# Side-chain swaps in a nanobody against Clostridiaceae dihydrofolate reductase

The target was dihydrofolate reductase from a Clostridiaceae bacterium.

Target sequence: MIAIVNTDLNWGIGKEGDLQVHISNDLKRFKELTTGKVIIYGSKTLETYPKQKALPNRHNIILSRRQELIVENAEIVHTIKDLLKRIDQLKEEKNYKDNDFIVVGGESIYKQLLPYCTACYVTKMQIELEADAYFPNLNELSDWSLESESEKYFDSKNQIYYSFLIYKKVKEQ

Starting nanobody, numbered sequentially along the chain: QVQLQESGGGLVQPGGSLRLSCAASGSIRSLLGMGWYRQPPGKQREWVATIFRNGKTNYADSVKGRFAISRDNAKNTVYLQMNDLKPEDTAVYYCNAATSRGVSWGQGTQVTVSS

Predicted complex (target, then binder):
């Protein structure tokens, strides 16, 4: 399982359910990394999607405690235990690999599923924004290390520099 | 849209002080936070300080203890008090404002620290 996240300078991912900044090259990267894969997210993340619908061309799994939740073209699971069982089934039935399962938000889902991830693909924006939701600071976690960092890119619409980082889980000894 | 106007830049000797101002106008009800950034000669723009709606502040390590960001809510103006200025603080200083629709930037004000 891997995670994909866009953060500000201080690991902020959003404020009141709003994404304050949209970077078109980052959205393109997200589509390229997730197409044909399984994406895992919470009901608040669904609310940020166009028309509040499941994303096309990938298998959508929504982790939510809401027993009555029904979302067209998405699978609902209510617990991490049920999610992990479903992942094992999809690996066997559909030939998905471990890294085909991609956590895409929000804060509660990232925090709960980070222990099951082996890599994090982080878009780091060189700006600090007000946030009430955060991704765990991987630089403070001893079981994670920065594997690579891209050159800095410039988003002309927002006038923000950003880069793509890959963190890997440190192998156990 | 939010419009931003910086002021207060100038020439100062090492060890001196300056106070920068950034006045916000326009669609300010959606304003989520304001910050200061600087672009040193030949370098990319870098973060300096941020102030949030609740008054919380954050600073880059290079300016902690020397710079102070503050806000006058009645005037929708953010200030950067810069003390103990050093030649490496020479830059164009930009203010920004974040809203739900994106980020707005001022035109910048030049700060030059030189003997």
């Amino acid at each position: 399982m891997i995670a994909i996240v866009n953060t500000d300078l201080n690991w902020g991912i959003g404020k009141e359910g709003d994404l304050q900044v949209h970077i078109s090259n980052d959205l393109k990267r997200f589509k390229e990394l997730t197409t044909g894969k399984v994406i895992i997210y919470g009901s608040k993340t669904l609310e940020t999607y166009p028309k509040q619908k499941a994303l096309p061309n990938r298998h959508n799994i929504i982790l939510s405690r809401r027993q009555e939740l029904i979302v067209e073209n998405a699978e609902i699971v209510h617990t991490i235990k049920d999610l992990l069982k479903r992942i094992d089934q999809l690996k066997e039935e559909k030939n998905y690999k471990d890294n085909d399962f991609i956590v895409v938000g929000g804060e509660s889902i990232y925090k709960q599923l980070l222990p099951y991830c082996t890599a994090c693909y982080v878009t780091k924006m060189q700006i600090e924004l007000e946030a009430d939701a955060y991704f765990p600071n991987l630089n403070e976690l001893s079981d994670w290390s920065l594997e690579s960092e891209s050159e800095k890119y410039f988003d002309s619409k927002n006038q923000i520099y950003y880069s793509f980082l890959i963190y890997k889980k440190v192998k156990e000894q | 849209q939010v419009q931003l106007q910086e002021s207060g830049g100038g020439l100062v000797q090492p060890g001196g002080s300056l106070r920068l101002s950034c006045a916000a106008s326009g669609s300010i009800r959606s304003l989520l936070g304001m910050g200061w950034y600087r672009q040193p000669p030949g370098k990319q723009r870098e973060w300096v300080a941020t102030i949030f709606r609740n008054g919380k502040t954050n600073y880059a390590d290079s300016v902690k203890g020397r710079f102070a960001i503050s806000r006058d809510n009645a005037k929708n103006t953010v200030y950067l008090q810069m003390n103990d200025l050093k030649p490496e603080d020479t830059a164009v200083y930009y203010c920004n404002a974040a809203t739900s629709r994106g980020v707005s930037w001022g035109q910048g004000t030049q700060v030059t620290v030189s003997s």

All structures were computed, and the effect of each swap was judged from the predicted interface rather than measured.

## p.Arg53Tyr/p.Ala98Ile

Binder Arg53, in CDR2, formed salt bridges with target Glu16 and Glu130 while lying near the like charge of target Lys15. Binder Ala98, in CDR3, only grazed target Leu129. Replacing them with tyrosine and isoleucine decreased predicted affinity sharply, and the starting design remained the incumbent.

The variant could not be placed reliably on the target. Lost charge pairing at 53 or crowding at 98 might have been responsible, but the paired swaps could not be separated.

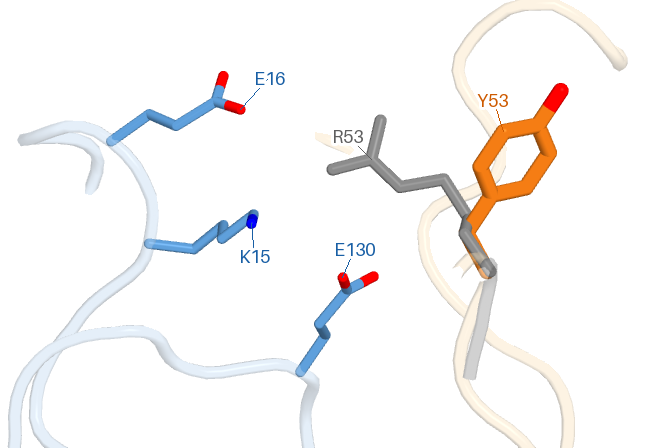
The p.Arg53Tyr swap, laid onto the earlier pose near target Lys15, Glu16 and Glu130, with the old side chain gray, the new one orange and target residues blue. These views use one predicted model apiece and draw its polar contacts as dashes; the text follows the consensus of the predictions, so the two can differ.

## p.Phe52Leu/p.Gly102Thr

The ring of binder Phe52, in CDR2, rested against the target loop at Glu128, Leu129 and Glu130. Binder Gly102, in CDR3, made marginal contact with target Asn158. With leucine and threonine in their places, predicted affinity decreased, and the variant was dropped.

Leu52 reached only Glu130, and Thr102 stayed as peripheral as the glycine. Binder Arg53 gained a backbone hydrogen bond to Glu130 and moved clear of Lys15. Leucine probably covered the loop less well than a flat ring, although a cost from the threonine could not be excluded.

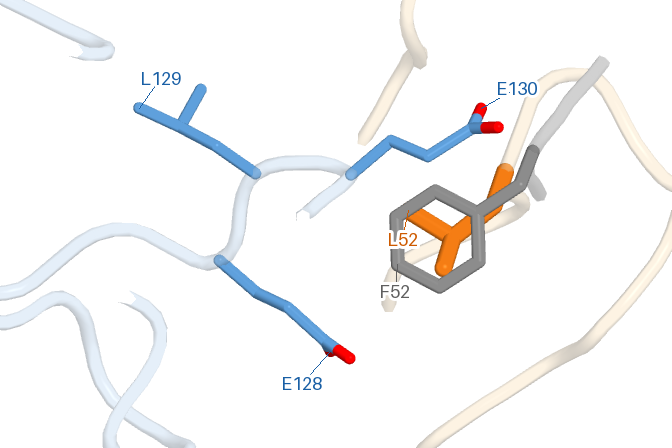
The p.Phe52Leu swap beside target Glu128, Leu129 and Glu130.

## p.Ser100Leu

Binder Ser100, in CDR3, brushed target Asp18 and Leu19. Leucine here brought a large decrease in predicted affinity, leaving the incumbent unchanged.

No dependable pose emerged. A bulky nonpolar group may have fitted poorly beside the aspartate or disturbed CDR3, but the serine's faint contacts did not explain so large a loss.

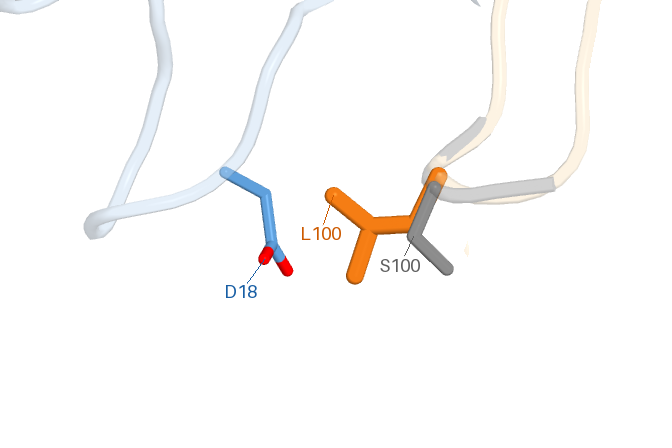
The p.Ser100Leu swap near target Asp18.

## p.Phe52Pro

Binder Phe52, lying across target Glu128 through Glu130, was next changed to proline. Predicted affinity decreased steeply, and phenylalanine stayed.

The complex had no convincing arrangement. Proline removes both the aromatic surface and the backbone NH, so it may have uncovered the target loop and distorted CDR2 at once.

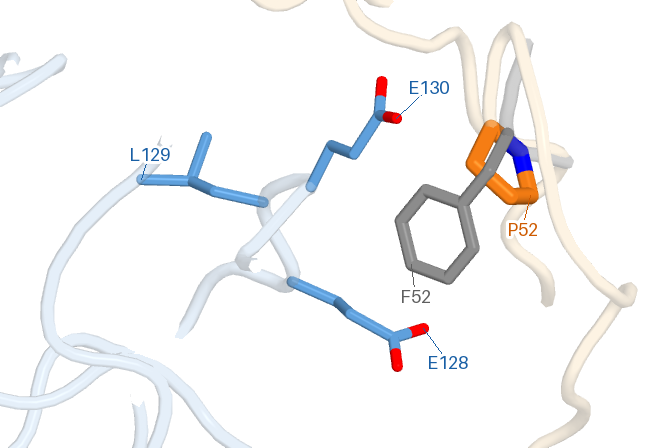
The p.Phe52Pro swap, laid onto the earlier pose beside target Glu128, Leu129 and Glu130.

## p.Gly33Gln

Binder Gly33, in CDR1, had no side chain and scarcely met target Glu130. Glutamine increased predicted affinity, and this variant became the incumbent.

Gln33 hydrogen-bonded to the backbone of target Glu128 and Glu130 and lay against Leu129 between them. Binder Arg53 added a salt bridge to target Asp18 and binder Ala98 settled against target Leu19, while binder Phe52 lost touch with Leu129. Glutamine's amide can both donate and accept hydrogen bonds, and it apparently had the reach to satisfy main-chain groups that glycine left unpaired.

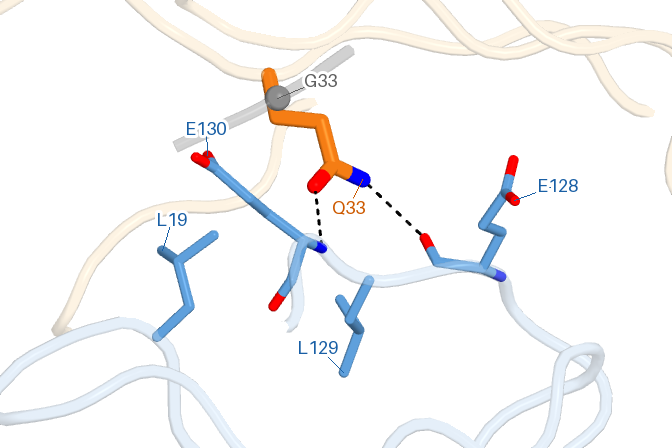
The p.Gly33Gln swap with target Leu19, Glu128, Leu129 and Glu130.

## p.Ala98Val

In the new incumbent, binder Ala98 sat against target Leu19. An increase in predicted affinity followed its swap to valine, which was carried forward alongside Gln33.

Val98 leaned on target Leu129 instead. In the binder, Trp47 gained a hydrogen bond to target Glu128, Val103 closed on target Asn158, and Trp105 met target Ile160. Binder Phe52 lost contact with Glu128, and binder Arg53 gave up its salt bridges to Asp18 and Glu130, suggesting that these were dispensable here.

A slightly larger hydrophobic group probably seated CDR3 better against Leu129. Isoleucine had been tried only with p.Arg53Tyr and without Gln33, so it did not establish a size limit.

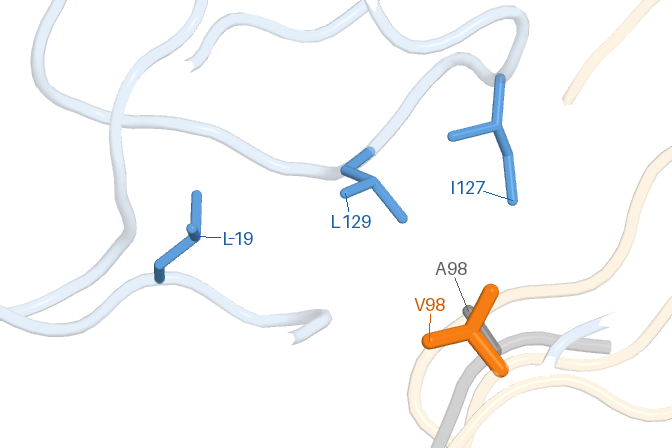
The p.Ala98Val swap among target Leu19, Ile127 and Leu129.

## p.Gln33Met

Binder Gln33, which bonded to the backbone of target Glu128 and Glu130 and touched Leu129, was exchanged for methionine. The result was a large decrease in predicted affinity, so the incumbent stood.

Met33 lay along the same stretch but made no hydrogen bonds. Binder Phe52 regained contact with Glu128, but binder Trp47 lost its bond to that residue, binder Val103 its backbone bond to target Asn158, and binder Trp105 its contact with target Ile160. Since methionine is similar in size, glutamine's polar tip seemed to matter more than its bulk.

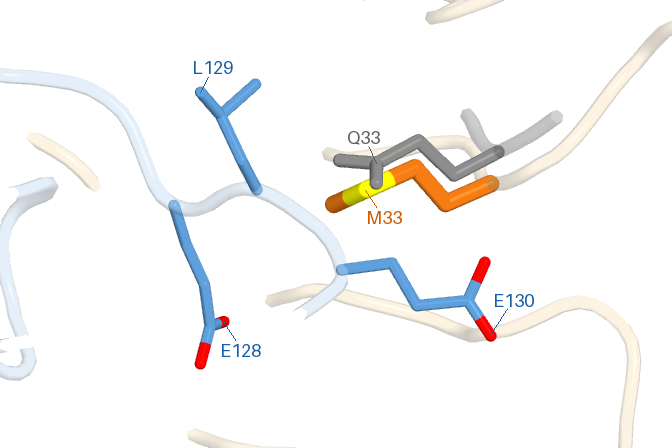
The p.Gln33Met swap beside target Glu128, Leu129 and Glu130.

## p.Leu31Ile/p.Phe52Tyr

Binder Leu31, in CDR1, had no persistent contact with the target, and binder Phe52 now rested only on target Glu130. With isoleucine at 31 and tyrosine at 52, predicted affinity increased, and both swaps entered the incumbent.

Ile31 also stayed off the target. Tyr52 spanned Glu128 and Glu130 and hydrogen-bonded to Glu128. Meanwhile, binder Trp47 and Asn58 lost their hydrogen bonds to Glu128, and Asn58 no longer pressed against it. A ring bearing a hydroxyl plausibly suited this acidic loop, but neither swap was tested alone, and Ile31 could have helped indirectly.

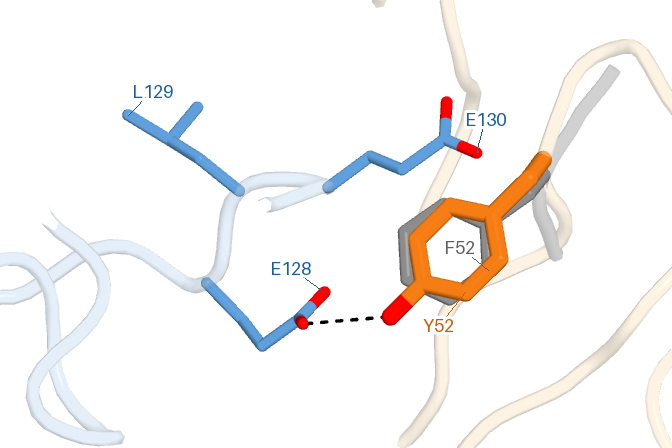
The p.Phe52Tyr swap against target Glu128, Leu129 and Glu130.

## p.Gln33Tyr/p.Asn54Tyr

This variant placed tyrosine at binder Gln33, the partner of the target's Glu128 to Glu130 backbone, and at binder Asn54, a CDR2 residue that skimmed Glu130. Predicted affinity decreased greatly, and neither swap was kept.

The binding pose became uncertain. Loss of the glutamine amide was a likely cause, given the methionine result, though the share due to Tyr54 was unknown.

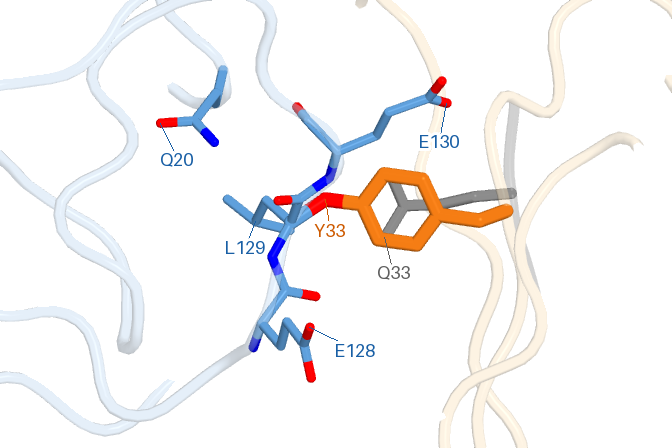
The p.Gln33Tyr swap near target Gln20, Glu128, Leu129 and Glu130.

## p.Gln33Ala

Binder Gln33 was shortened to alanine, removing the side chain that reached target Glu128, Leu129 and Glu130. This decreased predicted affinity by a wide margin, and the incumbent held.

Ala33 made no lasting target contact. A methyl group was presumably too short to reach the loop and could not hydrogen-bond to it in any case.

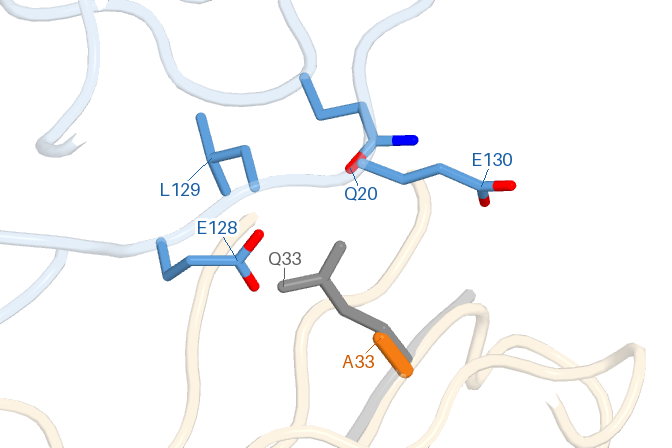
The p.Gln33Ala swap near target Gln20, Glu128, Leu129 and Glu130.

## p.Tyr52Asp

Binder Tyr52 covered target Glu128 and Glu130 and hydrogen-bonded to the former. Aspartate in its place was set aside after a steep decrease in predicted affinity.

Asp52 touched only Glu130, bringing negative charges together, and binder Trp105 lost contact with target Ile160. Repulsion probably compounded the loss of the ring and hydroxyl, consistent with the poor showing of other nonaromatic residues here.

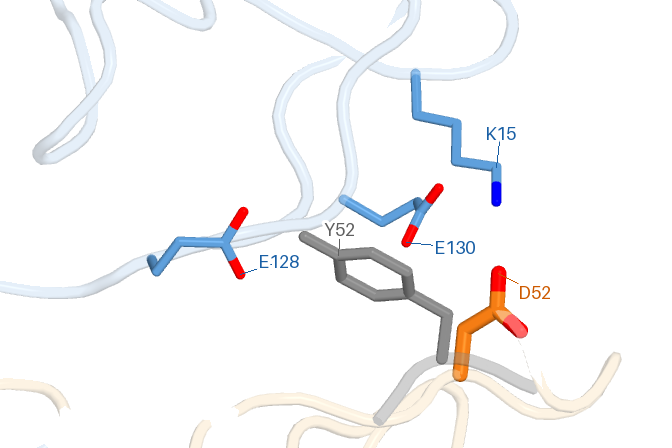
The p.Tyr52Asp swap with target Lys15, Glu128 and Glu130.

## p.Arg101Glu/p.Val103Ser

In CDR3, binder Arg101 lay at the fringe of target Lys157. Binder Val103 nestled against target Ile127 and Asn158, with a backbone hydrogen bond to the latter. Glutamate and serine at these positions decreased predicted affinity heavily, and the incumbent was retained.

No trustworthy pose was found. Glutamate might have complemented Lys157, whereas serine removed nonpolar surface facing Ile127. That loss was a plausible cause, but the charge reversal could also have unsettled CDR3.

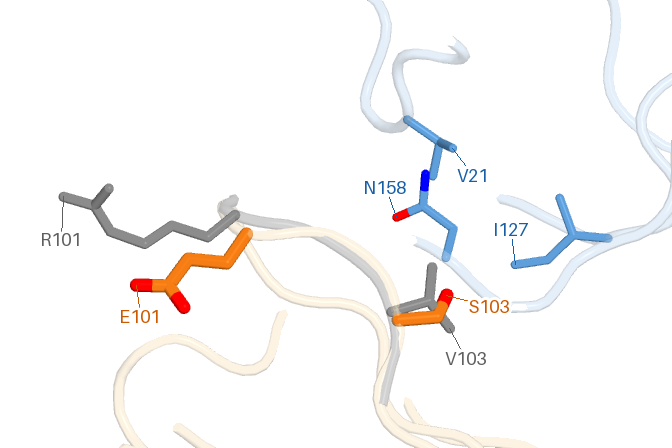
The p.Arg101Glu/p.Val103Ser swaps, laid onto the earlier pose near target Val21, Ile127 and Asn158.

## p.Asn58Asp

Binder Asn58, in CDR2, by now made only glancing contact with target Asn10 and Glu128. Predicted affinity decreased sharply when it became aspartate, so asparagine remained.

Asp58 sat close to the like charge of Glu128. Because the swap hardly changed side-chain shape, electrostatic repulsion was the likeliest explanation. Even a peripheral position appeared sensitive to charge.

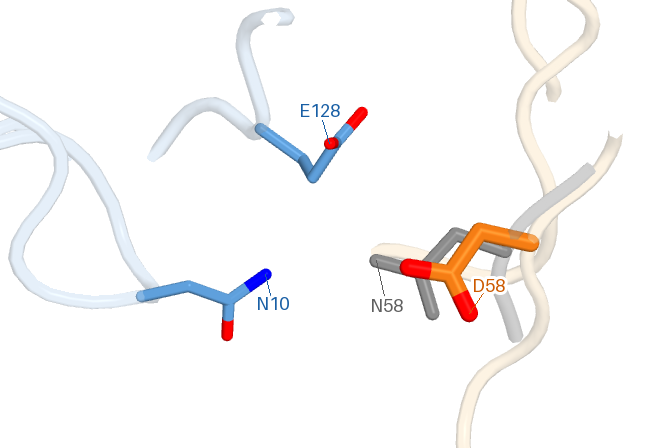
The p.Asn58Asp swap beside target Asn10 and Glu128.

## p.Gln33Tyr

Tyrosine was tried alone in place of binder Gln33, which met the target at Glu128, Leu129 and Glu130. A large decrease in predicted affinity kept it out of the incumbent.

Tyr33 held no stable contact with the target, and binder Trp105 parted from target Ile160. The rigid ring probably could not present its hydroxyl where the amide had been. This swap was therefore costly even without Tyr54.

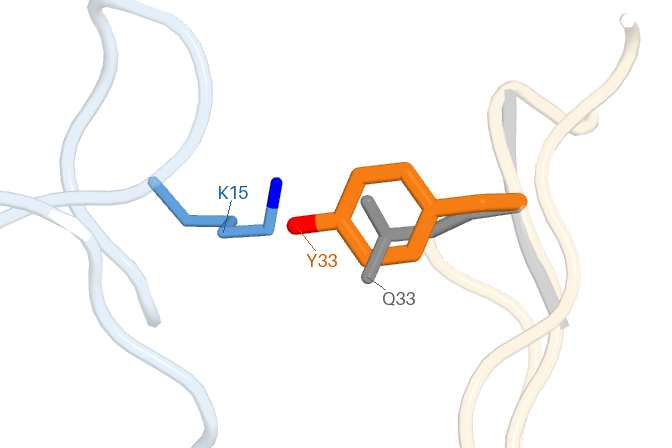
The p.Gln33Tyr swap near target Lys15, with the old binder laid onto the new pose.

## p.Gln33Arg

Arginine replaced binder Gln33 at its site against the backbone of target Glu128 and Glu130. Predicted affinity decreased drastically, and the variant was discarded.

The nanobody found no well-defined position. A positive charge might seem suited to these glutamates, but Gln33 had bonded to their main chain. Arginine is longer and its side chain only donates hydrogen bonds, so it probably could not reproduce that fit.

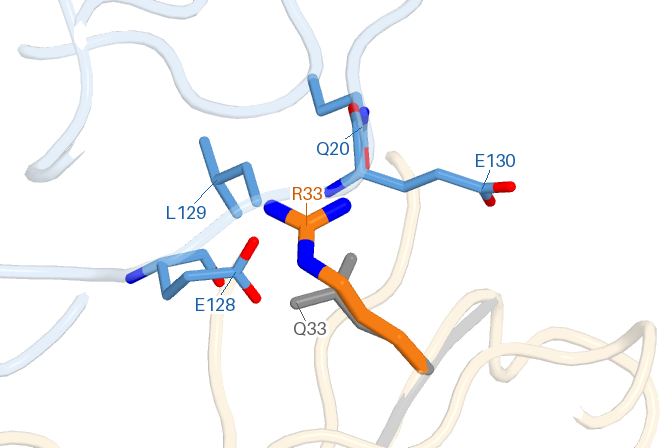
The p.Gln33Arg swap, laid onto the earlier pose near target Gln20, Glu128, Leu129 and Glu130.

## p.Leu32Gln

Binder Leu32, in CDR1, lightly brushed target Gln20. Swapping it for glutamine left predicted affinity essentially unchanged, and the incumbent kept its leucine.

Gln32 was just as loosely associated with Gln20. The position seemed too marginal for this change in polarity to matter.

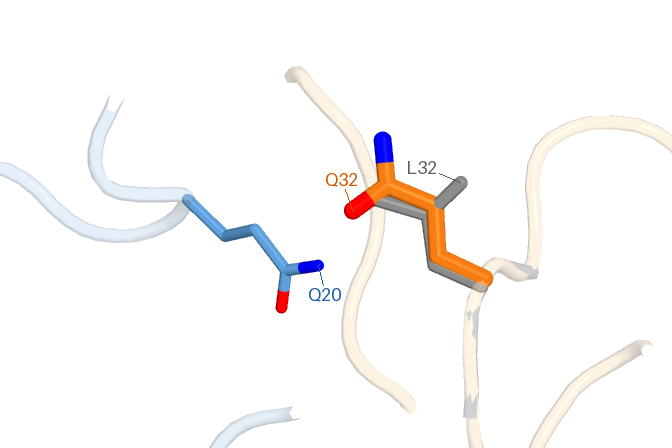
The p.Leu32Gln swap near target Gln20.

## p.Gln33His

Binder Gln33, bridging the backbone of target Glu128 and Glu130 across Leu129, was changed to histidine. Predicted affinity showed a large decrease, and glutamine was retained.

His33 preserved the Leu129 contact and the bond to the Glu130 backbone, but not the bond to Glu128. Its shorter, stiffer side chain apparently could not span the loop, suggesting that the site needed the full bridge.

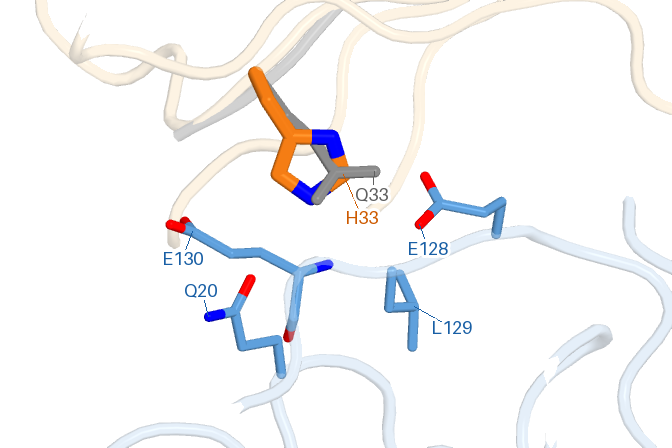
The p.Gln33His swap with target Gln20, Glu128, Leu129 and Glu130.

## The resulting design and the target's preferences

The best design carried p.Leu31Ile/p.Gly33Gln/p.Phe52Tyr/p.Ala98Val. Its predicted affinity had increased greatly over the start, and its interface was modelled with confidence.

Final nanobody: QVQLQESGGGLVQPGGSLRLSCAASGSIRSILQMGWYRQPPGKQREWVATIYRNGKTNYADSVKGRFAISRDNAKNTVYLQMNDLKPEDTAVYYCNAVTSRGVSWGQGTQVTVSS

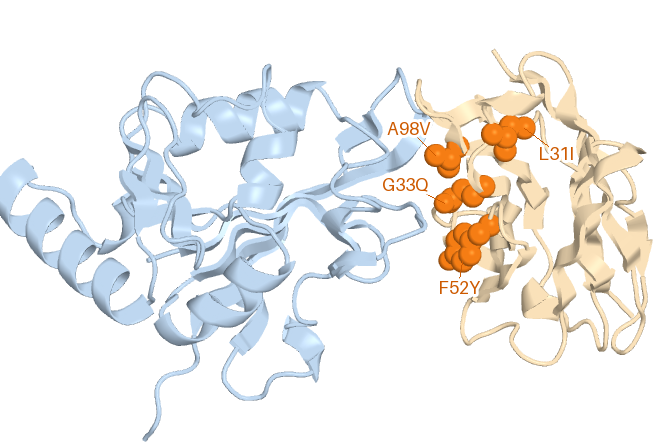
The final complex, with the target pale blue, the binder pale orange and the side chains that differ from the start as orange spheres.

The predictions favored a binder built around the target loop from Ile127 to Glu130. At binder position 33 they favored glutamine, whose amide bridged the loop's backbone. At 52 they favored an aromatic ring, with tyrosine bonding to Glu128 in the best design, and at 98 a compact hydrophobic valine against Leu129. The value of Ile31 remained unresolved.

Several unchanged binder residues completed the modelled interface. Tyr37 met target Ile127 and bonded to the Glu128 backbone, Thr50 hydrogen-bonded to Glu128, and Trp47 covered target Leu9 and Glu128. Nonpolar Val103 linked Ile127 to target Asn158. Trp105 bonded to the backbone of target Asn158 and Gln159 and lay against Gln159 and Ile160, while Arg45 also bonded to the Gln159 backbone. Of these binder residues only Val103 was swapped, and never alone, so their roles rested mainly on the modelled contacts.

The predictions disfavored negative charge at binder positions 52 and 58, near the target's glutamates, as well as proline at 52, leucine at 100, and every replacement tried for Gln33.